# Nanobody substitutions against a Methylobacterium DUF6894 domain-containing protein

Target sequence: MARYFFDVHEAHSSIIDHEGVDCAEVSAVSEEALRALCEIAIDNPRKYLDQKLRIIVRDPGDEVVVTASLGLSLAWHAEDADARAA

Starting nanobody, numbered sequentially along the chain: DVQLVESGGGLVQPGGSLRLSCAASGFTFSLSSMGWFRQAPGKEREFIGAISGDGSRTFYAISEKGRFTISRDNSKNTLYLQMNSLRPEDTAVYYCAKLMFFGNRQPSDIFYWGQGTLVTVSS

Here is the predicted structure of the unmutated complex.
Amino acid sequence: MARYFFDVHEAHSSIIDHEGVDCAEVSAVSEEALRALCEIAIDNPRKYLDQKLRIIVRDPGDEVVVTASLGLSLAWHAEDADARAA
Amino acid sequence: DVQLVESGGGLVQPGGSLRLSCAASGFTFSLSSMGWFRQAPGKEREFIGAISGDGSRTFYAISEKGRFTISRDNSKNTLYLQMNSLRPEDTAVYYCAKLMFFGNRQPSDIFYWGQGTLVTVSS
């Protein structure tokens, strides 16, 4: 078990993890990062249409061991949507 | 707007039990990790434990020594903290919090808090 630090980065802000979280193994680290990305994005999905959300995980030696990112896209294909905007 | 309202605090004798509630609104409760914290007089806000949105994952600070249980009822948008074997050092204001994610456990990185409910453990 080792302590890993989960930094959260957005277009205009960052939260640097100074305390860390104990993880049993490296595979658990990547799963935690992926789950965290999804969990943050659920609160405001439209925010991540225009920017990426990134989590950078550092080990106790301050080395980056995982970088994970999330971005969303949305495209309307209905002709009526464009006609209403016109 | 995120709203969190704690209730159930009060005076209890040492060795007693108490169940705190946190009513949540203004967000999709069942998809959000939640946490319980406490702040004793003159001390910094302290993490007690966290629970994932569907309730399948929980994590507790070692300091509670198995006396506290976090649960949630997503049909009622309510978070619970069951406290057993209470001691005078458990006297604090207890806060629920909406976490950004399950591992979000540092008070300085948490932005949605309830107003708190006072628990006093005294003879």

The structures and the effect of every substitution came from computer prediction, not from measurement.

## M100L/F111V

This mutant changed two residues in the binder's CDR3: M100, which rested against target I15, and F111, which grazed it. Predicted affinity was essentially unchanged, and the starting design remained the parent sequence. L100 lay against target I40 instead, V111 made no consistent contact, and binder S33 lost its backbone hydrogen bond to target E39. The new packing may have offset the losses.

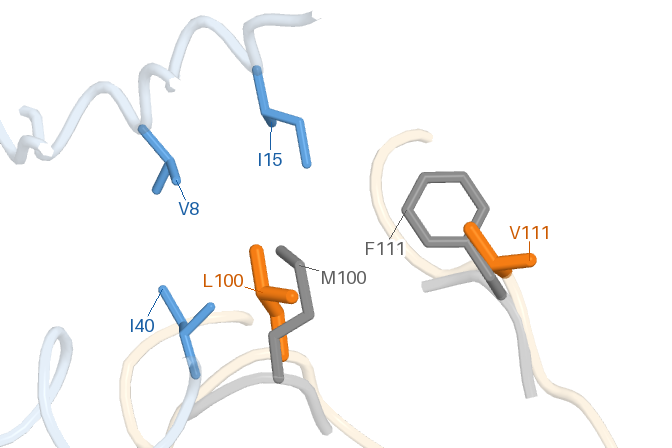
M100L/F111V near target V8, I15 and I40, with old side chains in gray, new ones in orange and target residues in blue. The close-ups each come from a single predicted structure, whose polar contacts are dashed; the text goes by what most predictions agree on, which may be fewer bonds.

## R57K/R105F

Binder R57, in CDR2, formed a salt bridge with target E32 while lying near the like-charged target R35. Binder R105, in CDR3, brushed target V21. The mutant came out behind in the prediction and was dropped. It could not be placed reliably on the target, so contacts offered no explanation, although lysine may have reached the glutamate less well than arginine.

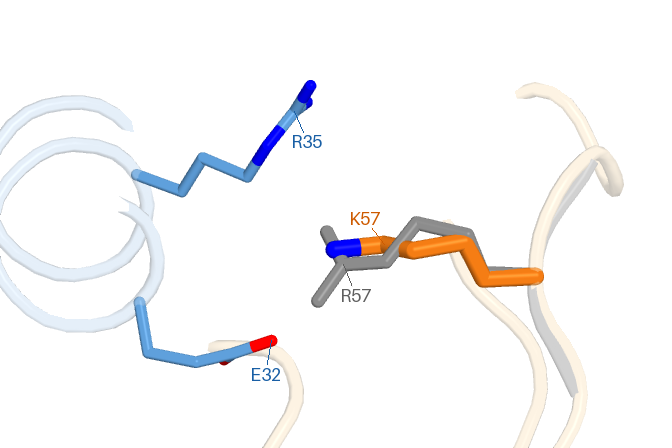
R57K laid onto the parent's pose, with target E32 and R35.

## S32K/Q106I

In CDR1, binder S32 lightly touched target E39 and D43, while in CDR3, Q106 leaned on target E19. The calculation rated the mutant about level with the parent sequence, which was retained. Binder K32 packed against both acidic helix residues, forming a salt bridge to D43 and a hydrogen bond to the E39 backbone, but I106 only skimmed target E19. A gain at one site may have cancelled a loss at the other.

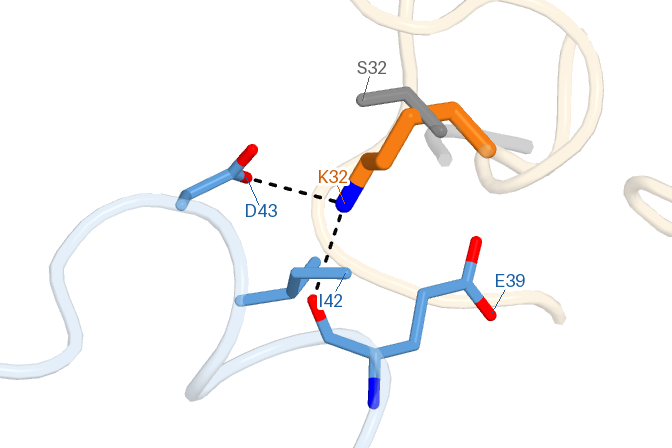
S32K beside target E39, I42 and D43.

## L31F/S52Y

Binder L31, in CDR1, sat against target I42, and S52, in CDR2, had no regular partner. Predicted affinity was higher, and both substitutions entered the parent sequence. F31 kept the I42 contact, while Y52 hydrogen-bonded to target E32 and lay against target R35. Binder F101 also gained target F6, and binder R57 was no longer close to R35. Added packing and reduced repulsion were plausible causes, but neither substitution was tested alone.

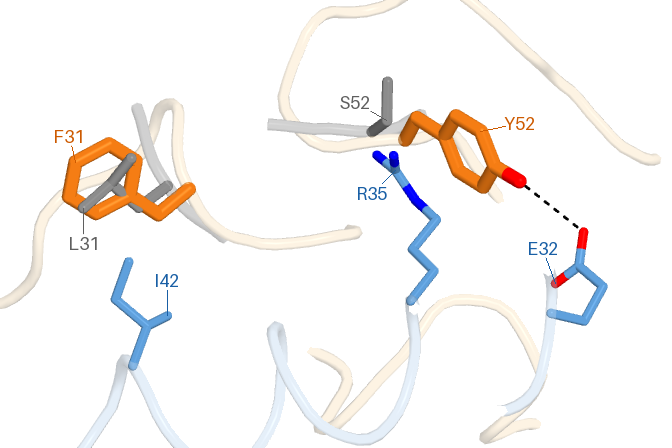
L31F/S52Y with target E32, R35 and I42.

## R105H/D109S

In the binder's CDR3, R105 skimmed target E19, G20 and V21, and D109 rested on target I15. The calculation favored this mutant, which became the parent sequence. H105 settled against V21 and S109 stayed on I15. Binder Q106 gained packing with target D17 and hydrogen bonds to the backbone of target I16 and H18. Together, the smaller side chains may have let CDR3 fit more closely along this target loop.

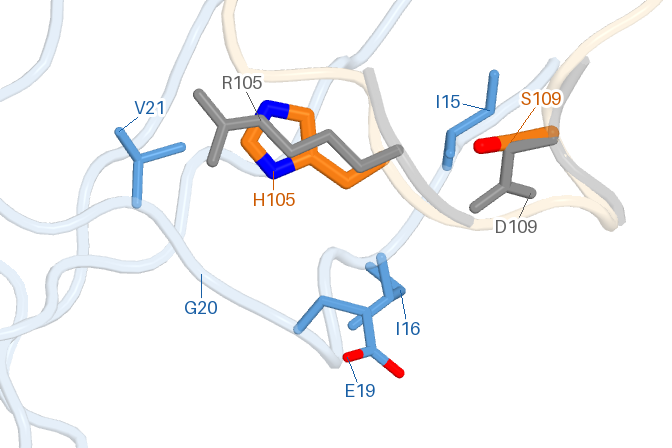
R105H/D109S with target I15, I16, E19, G20 and V21.

## D54P/F102V

Binder D54, in CDR2, made marginal contact with target R35, and F102, in CDR3, formed a backbone hydrogen bond to target E39. The mutant fell far behind in the prediction and was discarded. No dependable model of the complex emerged. Proline restricts the backbone and valine branches close to it, so either might have distorted its loop.

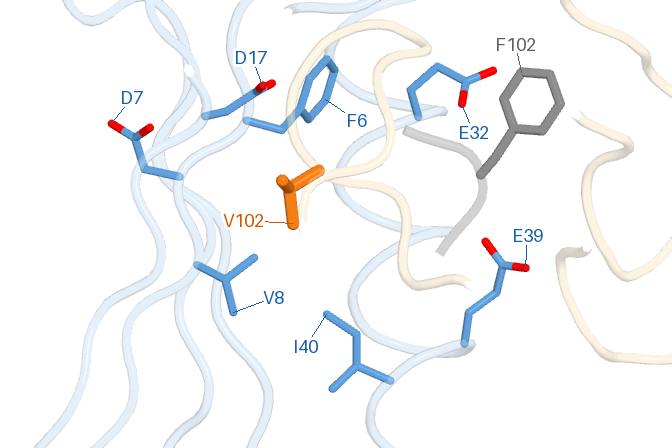
F102V laid onto the parent's pose, among target F6, D7, V8, D17, E32, E39 and I40.

## Y52D/G103R

Binder Y52 hydrogen-bonded to target E32 and packed against both it and target R35. G103, in CDR3, grazed target D17 and V21. Predicted affinity hardly moved, and the parent sequence stood. D52 lost steady contact, whereas R103 lay against V21 and E32 and formed a salt bridge with the latter. Binder F59 left target D22, binder S109 left target I15, and binder R57 again approached R35. The contacts at position 103 perhaps compensated for these changes.

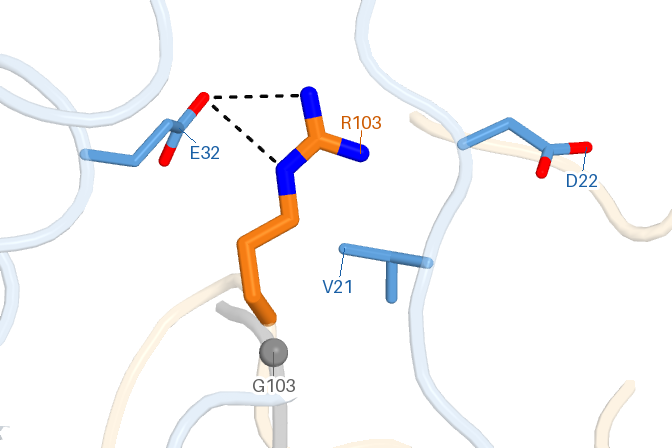
G103R with target V21, D22 and E32.

## F101Y/S109Y

Binder F101, in CDR3, nestled between target strand residues F6 and V8 and target helix residues A36, E39 and I40. Binder S109 touched target I15. The calculation strongly disfavored the pair, and neither substitution was kept. The mutant's placement was uncertain. A hydroxyl may have been costly in the largely nonpolar pocket, or a ring at position 109 too bulky.

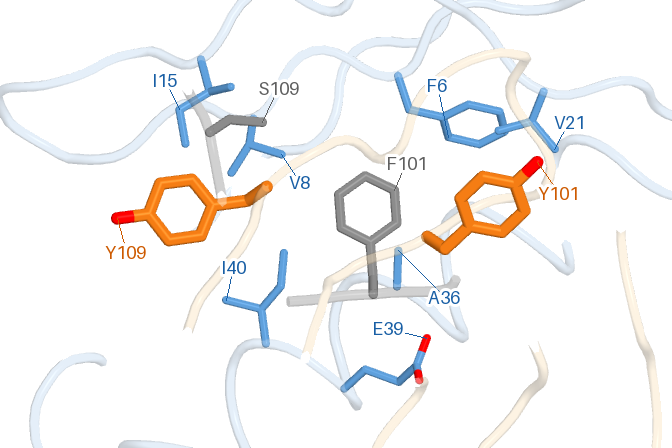
F101Y/S109Y laid onto the parent's pose, with target F6, V8, I15, V21, A36, E39 and I40.

## G53Q/K98N

In CDR2, binder G53 just reached target R35, while K98, in CDR3, formed a salt bridge with target D43. Predicted affinity was much lower, so the parent sequence was retained. There was no reliable complex to inspect. Neutral asparagine could not have preserved the salt bridge, and glutamine may have crowded the glycine site, but the two effects could not be separated.

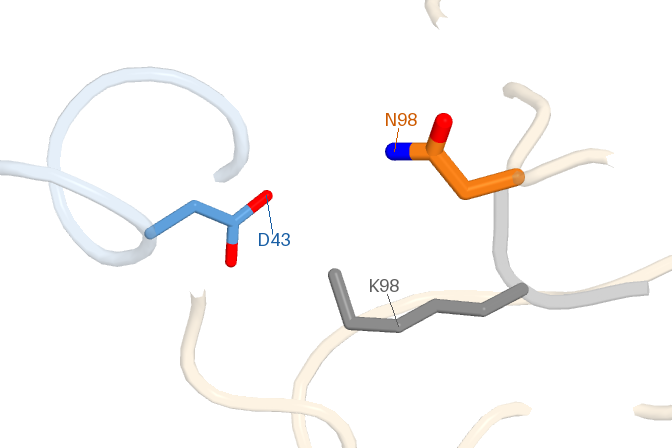
K98N with target D43.

## S32D/F101Y

Binder S32 lay at the fringe of target E39 and D43, and binder F101 occupied the pocket between the target's strand and helix. This mutant came out far behind in the prediction and was set aside. Binder D32 placed a negative charge near D43. Y101 kept most of the pocket contacts but exchanged packing on target F6 for a hydrogen bond to its backbone. Repulsion, burial of the hydroxyl or both probably outweighed that bond and a new salt bridge between binder D54 and target R35.

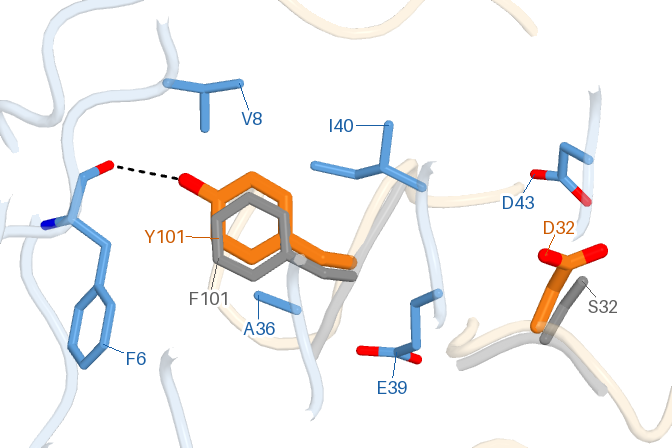
S32D/F101Y with target F6, V8, A36, E39, I40 and D43.

## Y52S/G103F

Binder Y52, which engaged target E32 and R35, was returned to serine, and G103, in faint contact with target D17 and V21, became phenylalanine. The calculation strongly favored the mutant, making it the parent sequence. S52 had no lasting contact, but F103 packed against target F6, V21, C23 and E32.

As in Y52D/G103R, binder F59 and S109 lost their contacts with target D22 and I15, and binder R57 sat near target R35. Both mutants gave up the tyrosine, yet only this one advanced. That suggested an aromatic ring suited this mostly nonpolar patch better than arginine, although the mutants also differed at position 52.

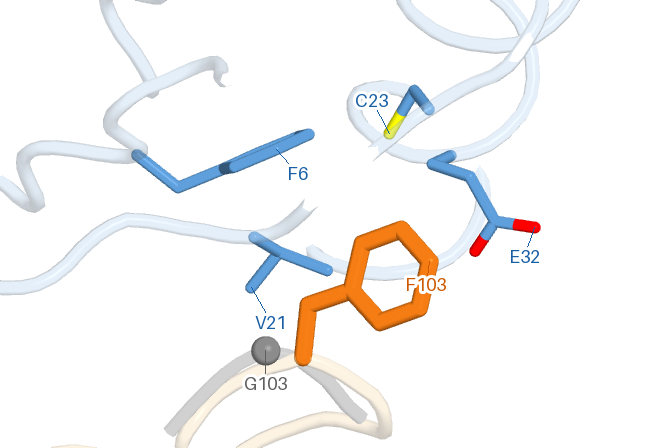
G103F with target F6, V21, C23 and E32.

## Q106L/F111I

Binder Q106 hydrogen-bonded to the backbone of target I16, H18 and E19 and packed along target D17 through E19. Binder F111 rested on target I15. Predicted affinity was lower, and the substitutions were not carried forward. L106 preserved the packing without the hydrogen bonds, I111 lost steady contact, and binder F101 slipped off target F6. Binder H105 gained a hydrogen bond to target D17 and contacts with target E19 and G20, apparently too little to compensate. An exposed loop backbone probably suited an amide better than a hydrocarbon, though the lost ring may also have mattered.

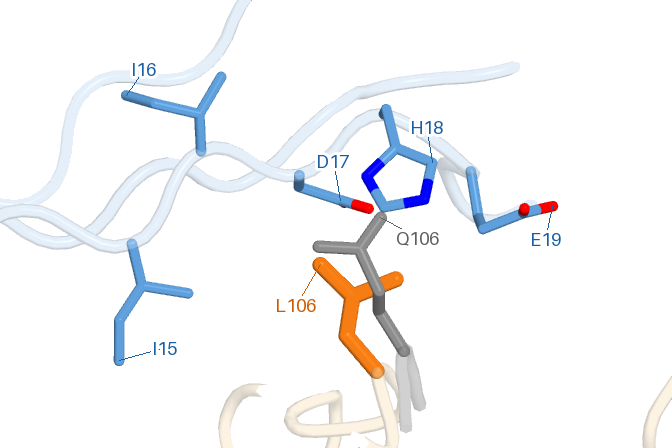
Q106L alongside target I15, I16, D17, H18 and E19.

## R57Q/F101M

Binder R57 paired with target E32, close to target R35, and binder F101 filled the pocket around target V8, A36 and I40. The prediction put the mutant far behind the parent sequence, which stayed in place. Its binding geometry was unresolved. Losing the positive charge, replacing a rigid ring with a flexible chain, or both could have been responsible.

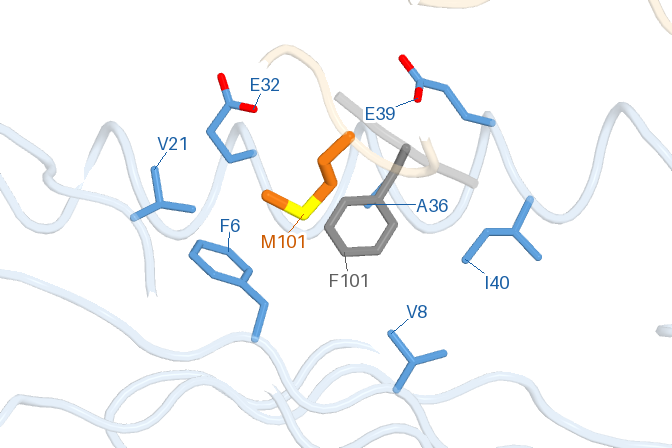
F101M among target F6, V8, V21, E32, A36, E39 and I40.

## F101N/F103L

The binder's F101 and F103 covered neighboring patches of the target and shared target F6. The calculation heavily disfavored replacing them, and both rings were retained. N101 touched only target A36 and E39, while L103 kept the old contacts except target C23. Binder F59 and H105 also left target V21, with H105 shifting to target E19. Reduced coverage of nonpolar surface was the likely cause.

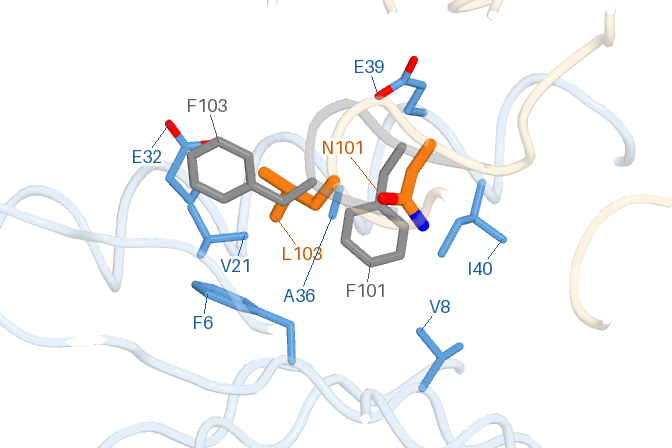
F101N/F103L with target F6, V8, V21, E32, A36, E39 and I40.

## S33R/F103Y

Binder S33, in CDR1, held target E39 through backbone and side-chain hydrogen bonds, and binder F103 lay on target F6, V21, C23 and E32. Predicted affinity dropped sharply, and the mutant was not kept. No trustworthy arrangement was found to explain this. Arginine may have been too large for the serine site despite its complementary charge, or the tyrosine hydroxyl may have been poorly accommodated.

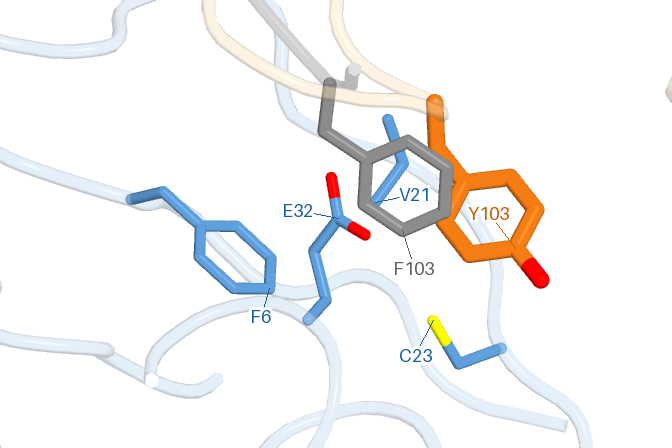
F103Y with target F6, V21, C23 and E32.

## R57G/M100D

Binder R57 supplied the salt bridge to target E32, and binder M100 covered target I15. The mutant was strongly disfavored by the calculation, leaving the parent sequence unchanged. G57 made no stable contact, and D100 brought a negative charge near target D43. Among other shifts, binder F101 lost target F6 and binder H105 lost target V21, while binder S109 regained I15. A missing salt bridge and added repulsion probably suited this acidic surface poorly.

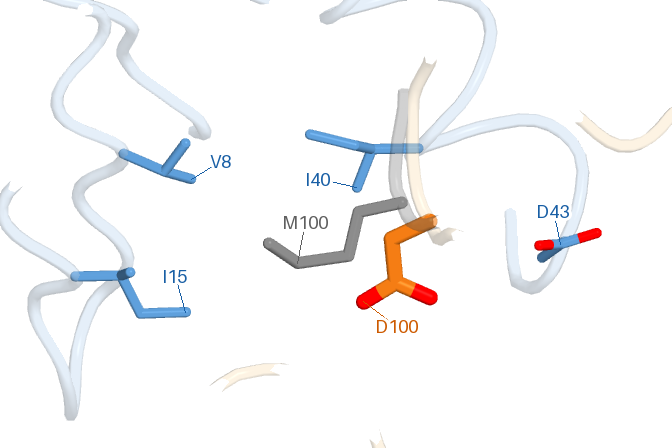
M100D with target V8, I15, I40 and D43.

## The final design and what the target wants

The best design carried L31F/G103F/R105H/D109S, with position 52 back at serine, and came out far ahead of the start in the prediction. Its interface was modelled with confidence.

Final sequence: DVQLVESGGGLVQPGGSLRLSCAASGFTFSFSSMGWFRQAPGKEREFIGAISGDGSRTFYAISEKGRFTISRDNSKNTLYLQMNSLRPEDTAVYYCAKLMFFFNHQPSSIFYWGQGTLVTVSS

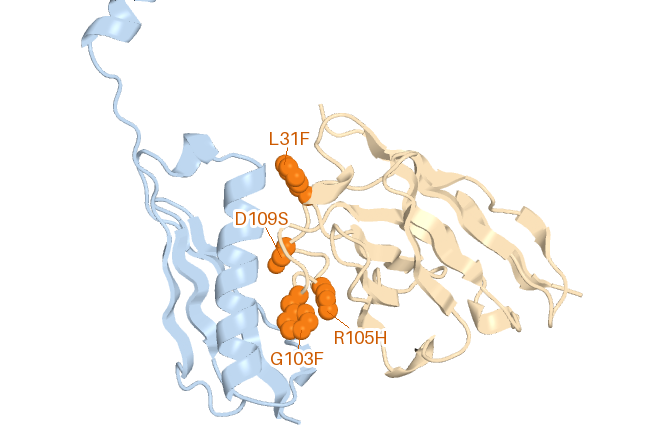
The whole final complex, with the target in pale blue, the binder in pale orange and side chains that differ from the start as orange spheres.

The predictions favored a nonpolar CDR3 core, with binder F101 against target F6, V8, A36, E39 and I40, and binder F103 against target F6, V21, C23 and E32. Around it, binder M100 and F111 covered target I15, F59 and H105 met target V21, and F31 rested on target I42. Positions 100 and 111 tolerated one other hydrophobic pairing.

The favored designs also matched the target's polar groups. Positive side chains at binder 57 and 98 paired with target E32 and D43, the small binder S33 and the backbone of F102 hydrogen-bonded to target E39, and the amide of binder Q106 engaged the target's loop backbone.

The predictions argued against negative charge near target D43, polar or nonaromatic replacements for the two core phenylalanines, and loss of these salt bridges or side-chain hydrogen bonds. Because substitutions always came in pairs, each single-position preference remained an inference.